# Nanobody design against intraflagellar transport protein 25 homolog

Target, intraflagellar transport protein 25 homolog: MRKVDLCSSTEGTEVILATSSDEKHPPENIIDGNPETFWTTTGMFPQEFIICFHKHVKIEKLVIQSYLVRTLRIEKTTSKEPLDFEQWVEKDLVHTEGQLQNEEIMARDGYATFLRFIIVSAFDHFASVHSISAEGLTVSSLP

Starting nanobody, numbered sequentially rather than by an antibody scheme: DVQLVESGGGLVQPGGSLRLSCAASESISRFYIMAWYRQGPGEQRELVAVIYRGDRIRYADSVKGRFTISRDNAKNMVYLLMSNLRPEDTAVYYCNRNATEPWGQGTQVTVSS

Here is the predicted structure of the unmutated complex.
């Protein structure tokens, strides 16, 4: 089995829900592989989006690039539907003016079919997500 | 790409009701979600209601208890029944599967006395 970026377009991964959408910065920008694009929030916090892998995966590392995110919660589910999420990671991020936030999260028990990302709060009235990548493996069965 | 056509909007008084419809060009039973979004004057699109393939439903807090999303997979239709409408519900309403292109033209809902 070969480790891949599970968020790569060749893996069939997609963003299936976002709570707000700006026409110039839509949610698919989160996983389009282009570091110059981003999704931006356009309403009150919390704001969220859901990524669907369309298969069972085991995530070993998440890499997240964002701006103005204060508290990020990540939930996951191994369900066939994007429901019954369990909290997996919650992290307070650091903001430095003019710099993207870069977070590497080493996964524990990273089995999932869907990830739910919740921006609980931000450093301003908006936040943006520029890229998410997930190093890991497709798995045929869950533990 | 699925094509989605919204209809059923109109002018209504505060406290009134409307039923929006969304006709899809493809089978909607294959999508994990169908959702209604709205875009008010000078604002961006925001999520209003979601119906999951298993028929669970989520609503934005601002519409909870007043709006009802439903679907008819046999007719490839998604509905939004809006009741007890308020001026702040004035918006163009869109249906979509994942908050991404393409968007339909939407249907205008105007709540005013």
């Amino acid at each position: 089995m070969r480790k891949v970026d599970l968020c790569s377009s060749t893996e069939g991964t997609e963003v299936i829900l976002a709570t707000s959408s700006d026409e110039k910065h839509p949610p698919e920008n989160i996983i389009d592989g282009n570091p110059e694009t981003f999704w931006t929030t356009t309403g009150m916090f919390p704001q969220e989006f859901i990524i669907c892998f369309h298969k069972h995966v085991k995530i070993e590392k998440l890499v997240i690039q964002s701006y103005l995110v204060r508290t990020l919660r990540i939930e996951k589910t191994t369900s066939k539907e994007p429901l019954d999420f369990e909290q997996w990671v919650e992290k307070d991020l650091v903001h430095t003016e003019g710099q993207l936030q870069n977070e590497e999260i080493m996964a524990r028990d990273g089995y999932a079919t869907f990830l739910r990302f919740i921006i609980v709060s931000a450093f301003d009235h908006f936040a943006s997500v520029h890229s998410i990548s997930a190093e890991g493996l497709t798995v045929s069965s869950l533990p | 790409d699925v094509q989605l056509v919204e209809s059923g909007g109109g002018l209504v008084q505060p406290g009134g009701s409307l039923r929006l419809s969304c006709a899809a060009s493809e089978s909607i039973s294959r999508f994990y979600i169908m959702a209604w979004y709205r875009q008010g004057p000078g604002e961006q699109r925001e999520l209003v209601a979601v119906i999951y393939r298993g028929d669970r439903i989520r609503y934005a807090d601002s519409v909870k208890g007043r709006f009802t999303i439903s679907r008819d997979n046999a007719k490839n239709m998604v509905y939004l029944l809006m009741s007890n409408l308020r001026p702040e519900d004035t918006a163009v309403y869109y249906c979509n599967r994942n908050a991404t292109e393409p968007w339909g033209q939407g249907t205008q809902v105007t709540v005013s006395s």

All structures and effects described here come from computational prediction, not from measurement.

1. With N98G in the binder's CDR3, computed binding goes up sharply. The asparagine rests against target I16, whereas the glycine makes a backbone hydrogen bond with target A18. Binder Y32 also reaches I16, and binder R45 and E101 gain hydrogen bonds to target T42 and E28. Removing the side chain probably lets the loop settle closer. This becomes the best design so far.

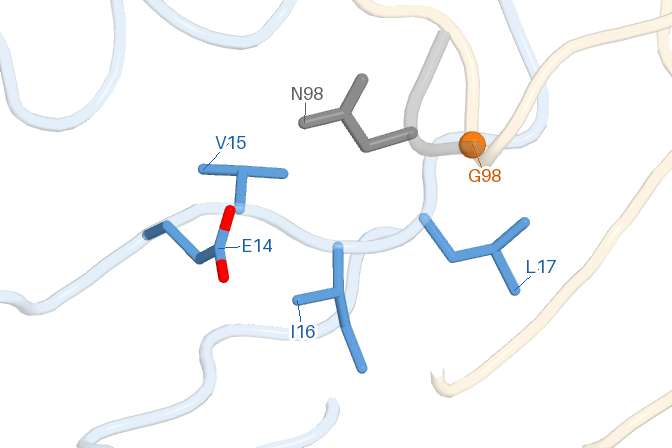
N98G beside target E14, V15, I16 and L17, with the old side chain gray, the new one orange and target residues blue. The close-ups each come from a single predicted structure, whose polar contacts are dashed; the text goes by what most predictions agree on, which may be fewer bonds.

2. R56I in CDR2 and T100N in CDR3 are together predicted to improve binding. Isoleucine gives up the arginine's salt bridge to target D84 but keeps its contact with target L83, a suitably hydrophobic partner. Asparagine trades the threonine's contact with target E28 for a hydrogen bond to the target's V15 backbone. Either change could be responsible, and both are carried forward.

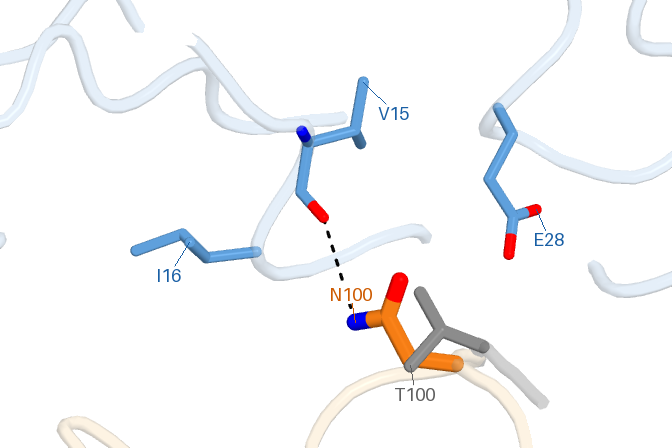
T100N with target V15, I16 and E28.

3. G98W is predicted to be severely damaging. Glycine lies close enough to bond with the backbone of target A18, and the tryptophan variant has no reliable placement on the target. There is probably no room for so large a ring, and G98 stays.

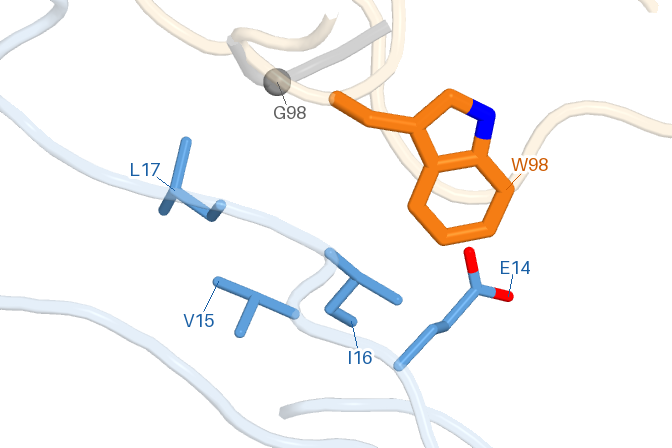
G98W, overlaid on the earlier pose, with target E14 to L17.

4. A variant with Y32L, R58N and A99Y is predicted to bind far worse and is dropped. In CDR1, Y32 covers target I16, C52, H54, P82 and F114. Binder R58 pairs with target E48, though near the like-charged R116, and binder A99 touches target A18. No dependable complex emerges, so lost packing, lost charge pairing and crowding all remain possible causes.

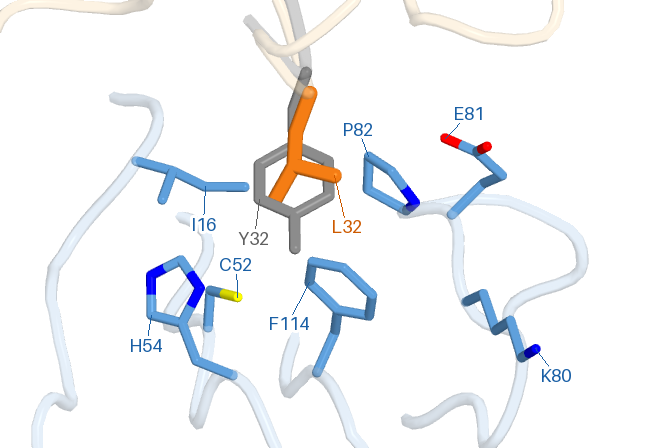
Y32L facing target I16, C52, H54, P82 and F114.

5. Combining G98L with E101V is predicted to be strongly deleterious, and neither is kept. The binding mode becomes uncertain. Binder E101 only grazes target E28, so the likelier cause is leucine crowding the place where G98 meets target A18.

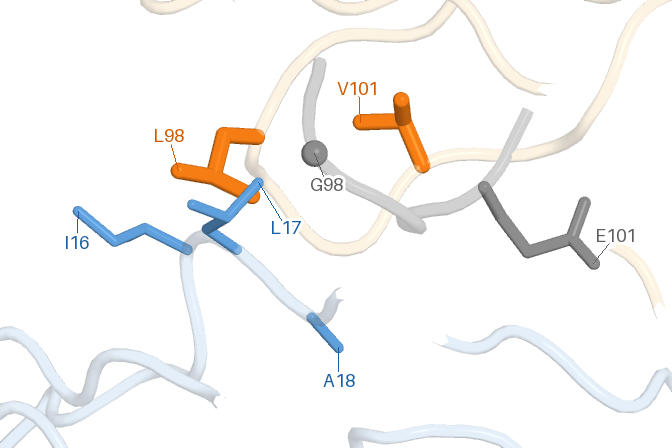
G98L and E101V, overlaid on the earlier pose, with target I16, L17 and A18.

6. With R53K and N100L, computed binding drops steeply, and the pair is discarded. In CDR2, R53 forms a salt bridge with target E81, and lysine keeps the charge with less reach. Leucine cannot reproduce the side-chain hydrogen bond from N100 to target V15. Without a trustworthy model, these effects cannot be separated.

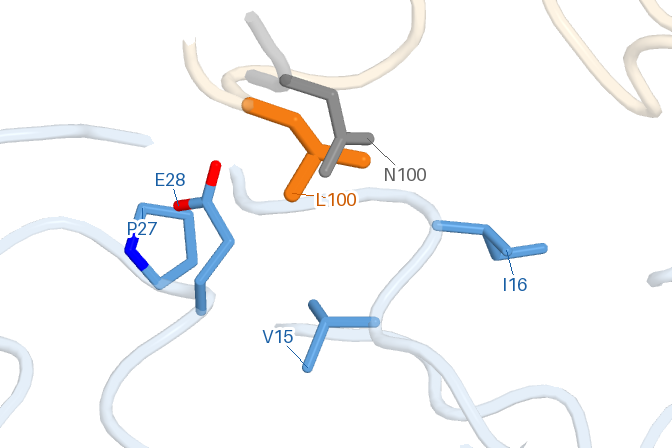
N100L near target V15, I16, P27 and E28.

7. G98L and N100Y are predicted to impair binding greatly and are set aside. Both add bulk where CDR3 bonds to the target backbone, at A18 and V15 respectively. The variant finds no clear position, which again suggests a tight fit for this loop.

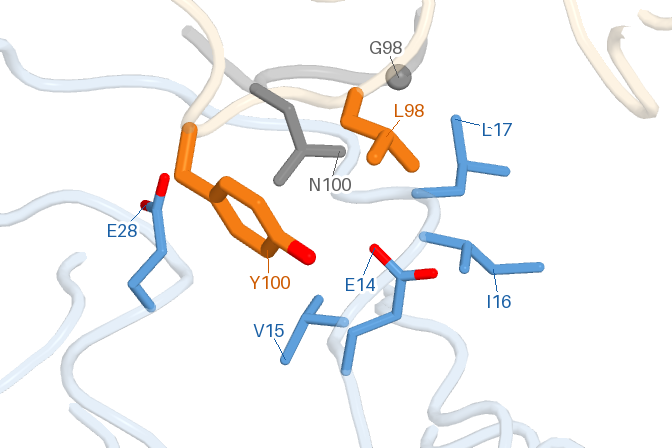
N100Y and G98L, overlaid on the earlier pose, with target E14 to L17 and E28.

8. The variant carrying Y32S and R53Y is predicted to bind much worse and is not retained. Serine is too small to cover the patch around target C52 and F114, and tyrosine has no charge to pair with target E81. Either loss might explain why the complex cannot be modelled reliably.

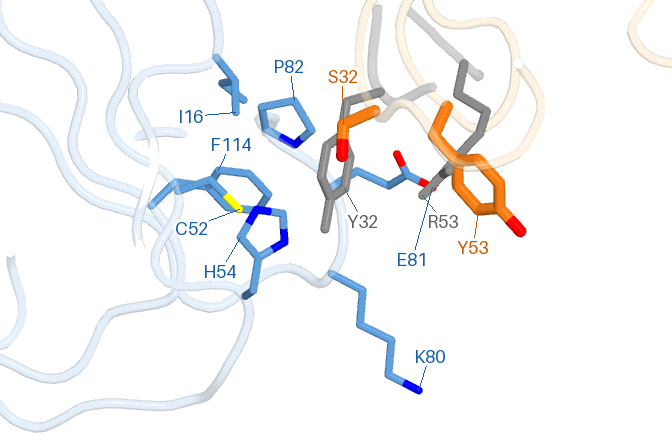
Y32S and R53Y with target C52, H54, E81, P82 and F114.

9. For I33S in CDR1 with I56S, computed binding goes down, and both isoleucines stay. The binder adopts a different pose. S33 still touches target L17 and adds hydrogen bonds to the target's A18 backbone, while S56 loses the contact with target L83. The new polar bonds apparently do not make up for the reduced hydrophobic surface or the shift.

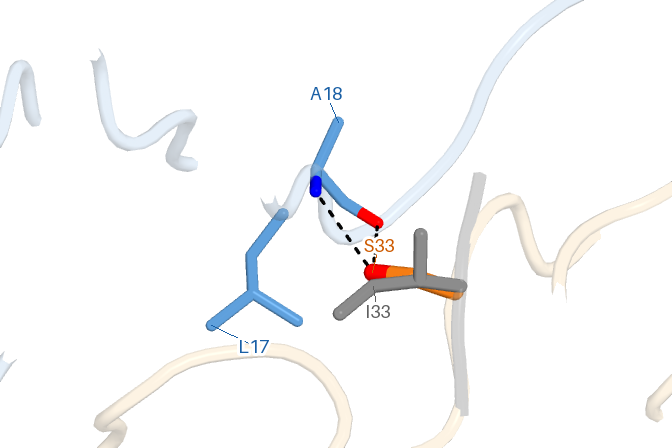
I33S with target L17 and A18, the old binder overlaid on the new pose.

10. Y52F, R58D and N100V are jointly predicted to be very damaging and are rejected. No credible binding mode remains. Phenylalanine keeps the CDR2 ring that lies against target P82 and L83, so it seems the mildest change. Aspartate puts a negative charge by target E48, and valine removes the side chain that bonds to target V15.

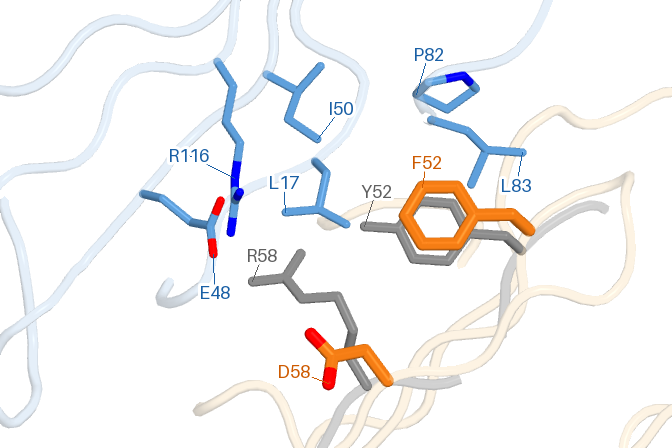
Y52F and R58D with target E48, I50, P82, L83 and R116.

11. A variant with Y32V, R58H and N100Y is predicted to bind far worse, leaving the best design so far unchanged. Valine offers less surface to the target's F114 patch, mostly uncharged histidine is a poor partner for target E48, and tyrosine may not fit by target V15. The placement is too uncertain to single out a cause.

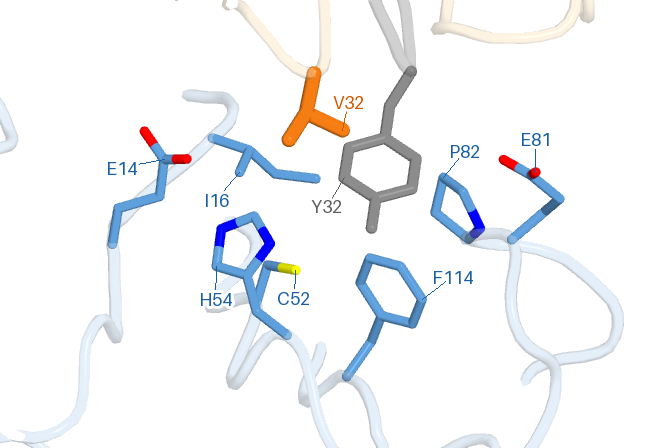
Y32V facing target I16, C52, H54, P82 and F114.

12. Together, Y32F, I33L and E101G are predicted to be beneficial. F32 covers the same target patch as tyrosine, so the hydroxyl appears dispensable. L33 keeps the contact with target L17, and G101 loses only a marginal one with target E28. Elsewhere, binder Q44 bonds to target D22, A99 reaches target L17 and N100 meets target E28, while the bonds from binder R45 to T42 and G98 to A18 disappear. The gain may reflect this resettling and cannot be assigned to one change. All three enter the best design so far.

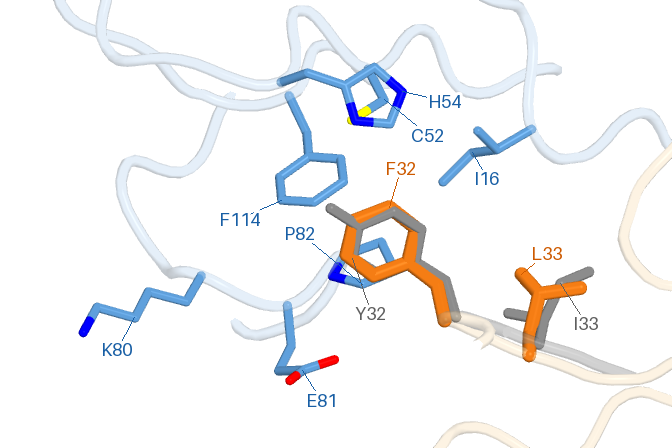
Y32F and I33L with target I16, C52, H54, P82 and F114.

13. F32R with R53H is predicted to impair binding and is not adopted. R32 still touches target F114 but leaves I16, C52, H54 and P82, bonding instead to the target's K80 backbone and forming a salt bridge with E81. H53 holds E81 by a hydrogen bond in place of the old salt bridge. These polar contacts seem a poor exchange for the ring's packing.

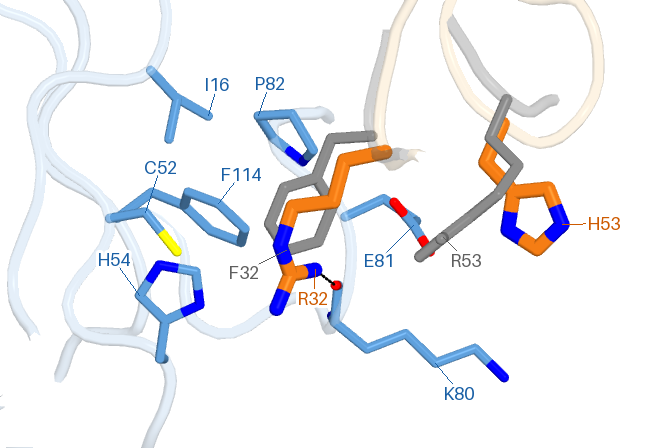
F32R and R53H with target C52, H54, K80, E81 and F114.

14. When F32R is paired with N100K, computed binding goes down a long way, and the variant is dropped. R32 again turns toward target K80 and E81, keeping P82 and F114. K100 forms a salt bridge with target E14 but abandons the asparagine's bonds to the V15 and E28 backbone. Binder A99 loses target L17 and A18, and Q44 its bond to target D22, suggesting that the new charges unsettle the wider interface.

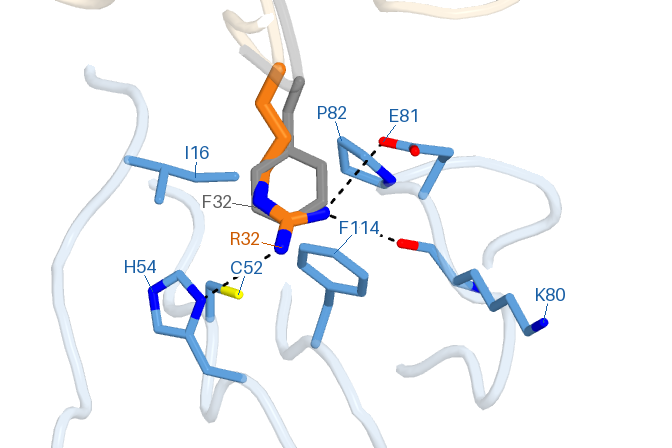
F32R with target I16, K80, E81, P82 and F114.

15. F32A and L33P are predicted to be highly deleterious, so F32 and L33 remain. Alanine makes no lasting contact with the patch the ring covered, although proline touches target I16 as well as L17. In the framework, Q44 loses target D22, and R45 swaps its backbone bond with target S21 for one to T42. The vacated patch is a plausible cause, but proline may also distort CDR1.

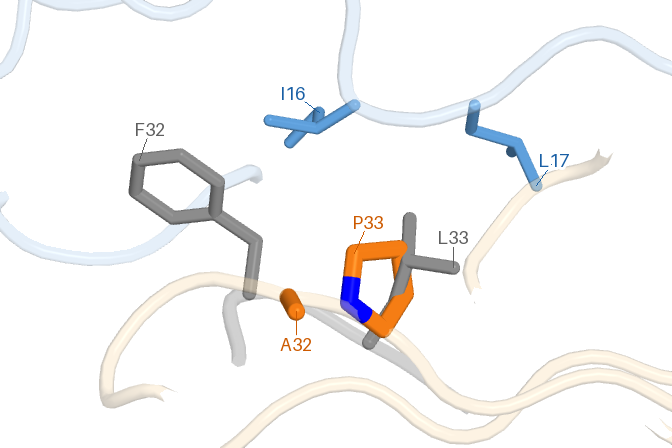
F32A and L33P with target I16 and L17, the old binder overlaid on the new pose.

16. The CDR3 combination G98Y, A99S and N100D is predicted to bind much worse and is discarded. It has no well-defined position on the target. Tyrosine adds bulk by target I16 and L17, and serine brings a hydroxyl to the nonpolar target L17, A18 and P27. Aspartate cannot donate the asparagine's side-chain hydrogen bonds and may repel target E28.

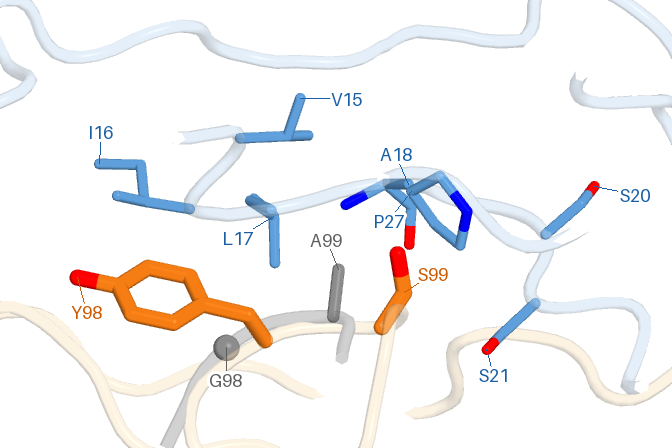
A99S and G98Y, overlaid on the earlier pose, with target I16, L17, A18 and P27.

17. With F32L, L33Y and Y52V, computed binding falls heavily, and none is kept. The changes remove the binder's rings on either side of target P82 and put a bulky one by target L17. No convincing complex results, so their separate contributions are unknown.

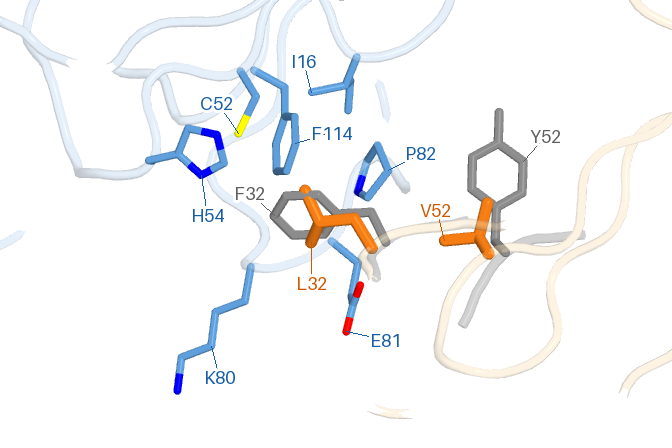
F32L and Y52V with target I16, C52, H54, P82 and F114.

The best design overall is variant 12, which carries Y32F, I33L, R56I, N98G, T100N and E101G. It is predicted to bind far better than the starting nanobody, with a confidently modelled interface.

Final sequence: DVQLVESGGGLVQPGGSLRLSCAASESISRFFLMAWYRQGPGEQRELVAVIYRGDIIRYADSVKGRFTISRDNAKNMVYLLMSNLRPEDTAVYYCNRGANGPWGQGTQVTVSS

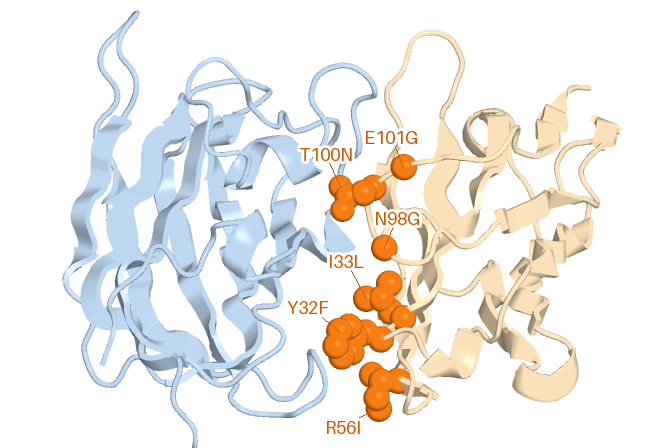
The final complex, with the target pale blue, the binder pale orange and side chains that differ from the start as orange spheres.

The predictions favor an aromatic ring at binder position 32, covering target I16, C52, H54, P82 and F114. They also favor aliphatic residues at 33 and 56, against target L17 and L83. Binder Y52 lies against target P82 and L83, and R53 pairs with target E81. Framework residues Y37, Q44, R45 and L47, never varied here, hydrogen-bond along the target's A18 to D22 stretch.

In CDR3, the predictions favor glycine at 98, the only position tested by itself. The best design pairs it with a small nonpolar residue at 99 and asparagine at 100, which bonds to the target backbone at V15 and E28.

The changes to avoid appear to be bulk at 98, loss of the ring at 32, and trading hydrophobic contact for new salt bridges or hydrogen bonds. Apart from position 98, these preferences are inferred from changes made in combination.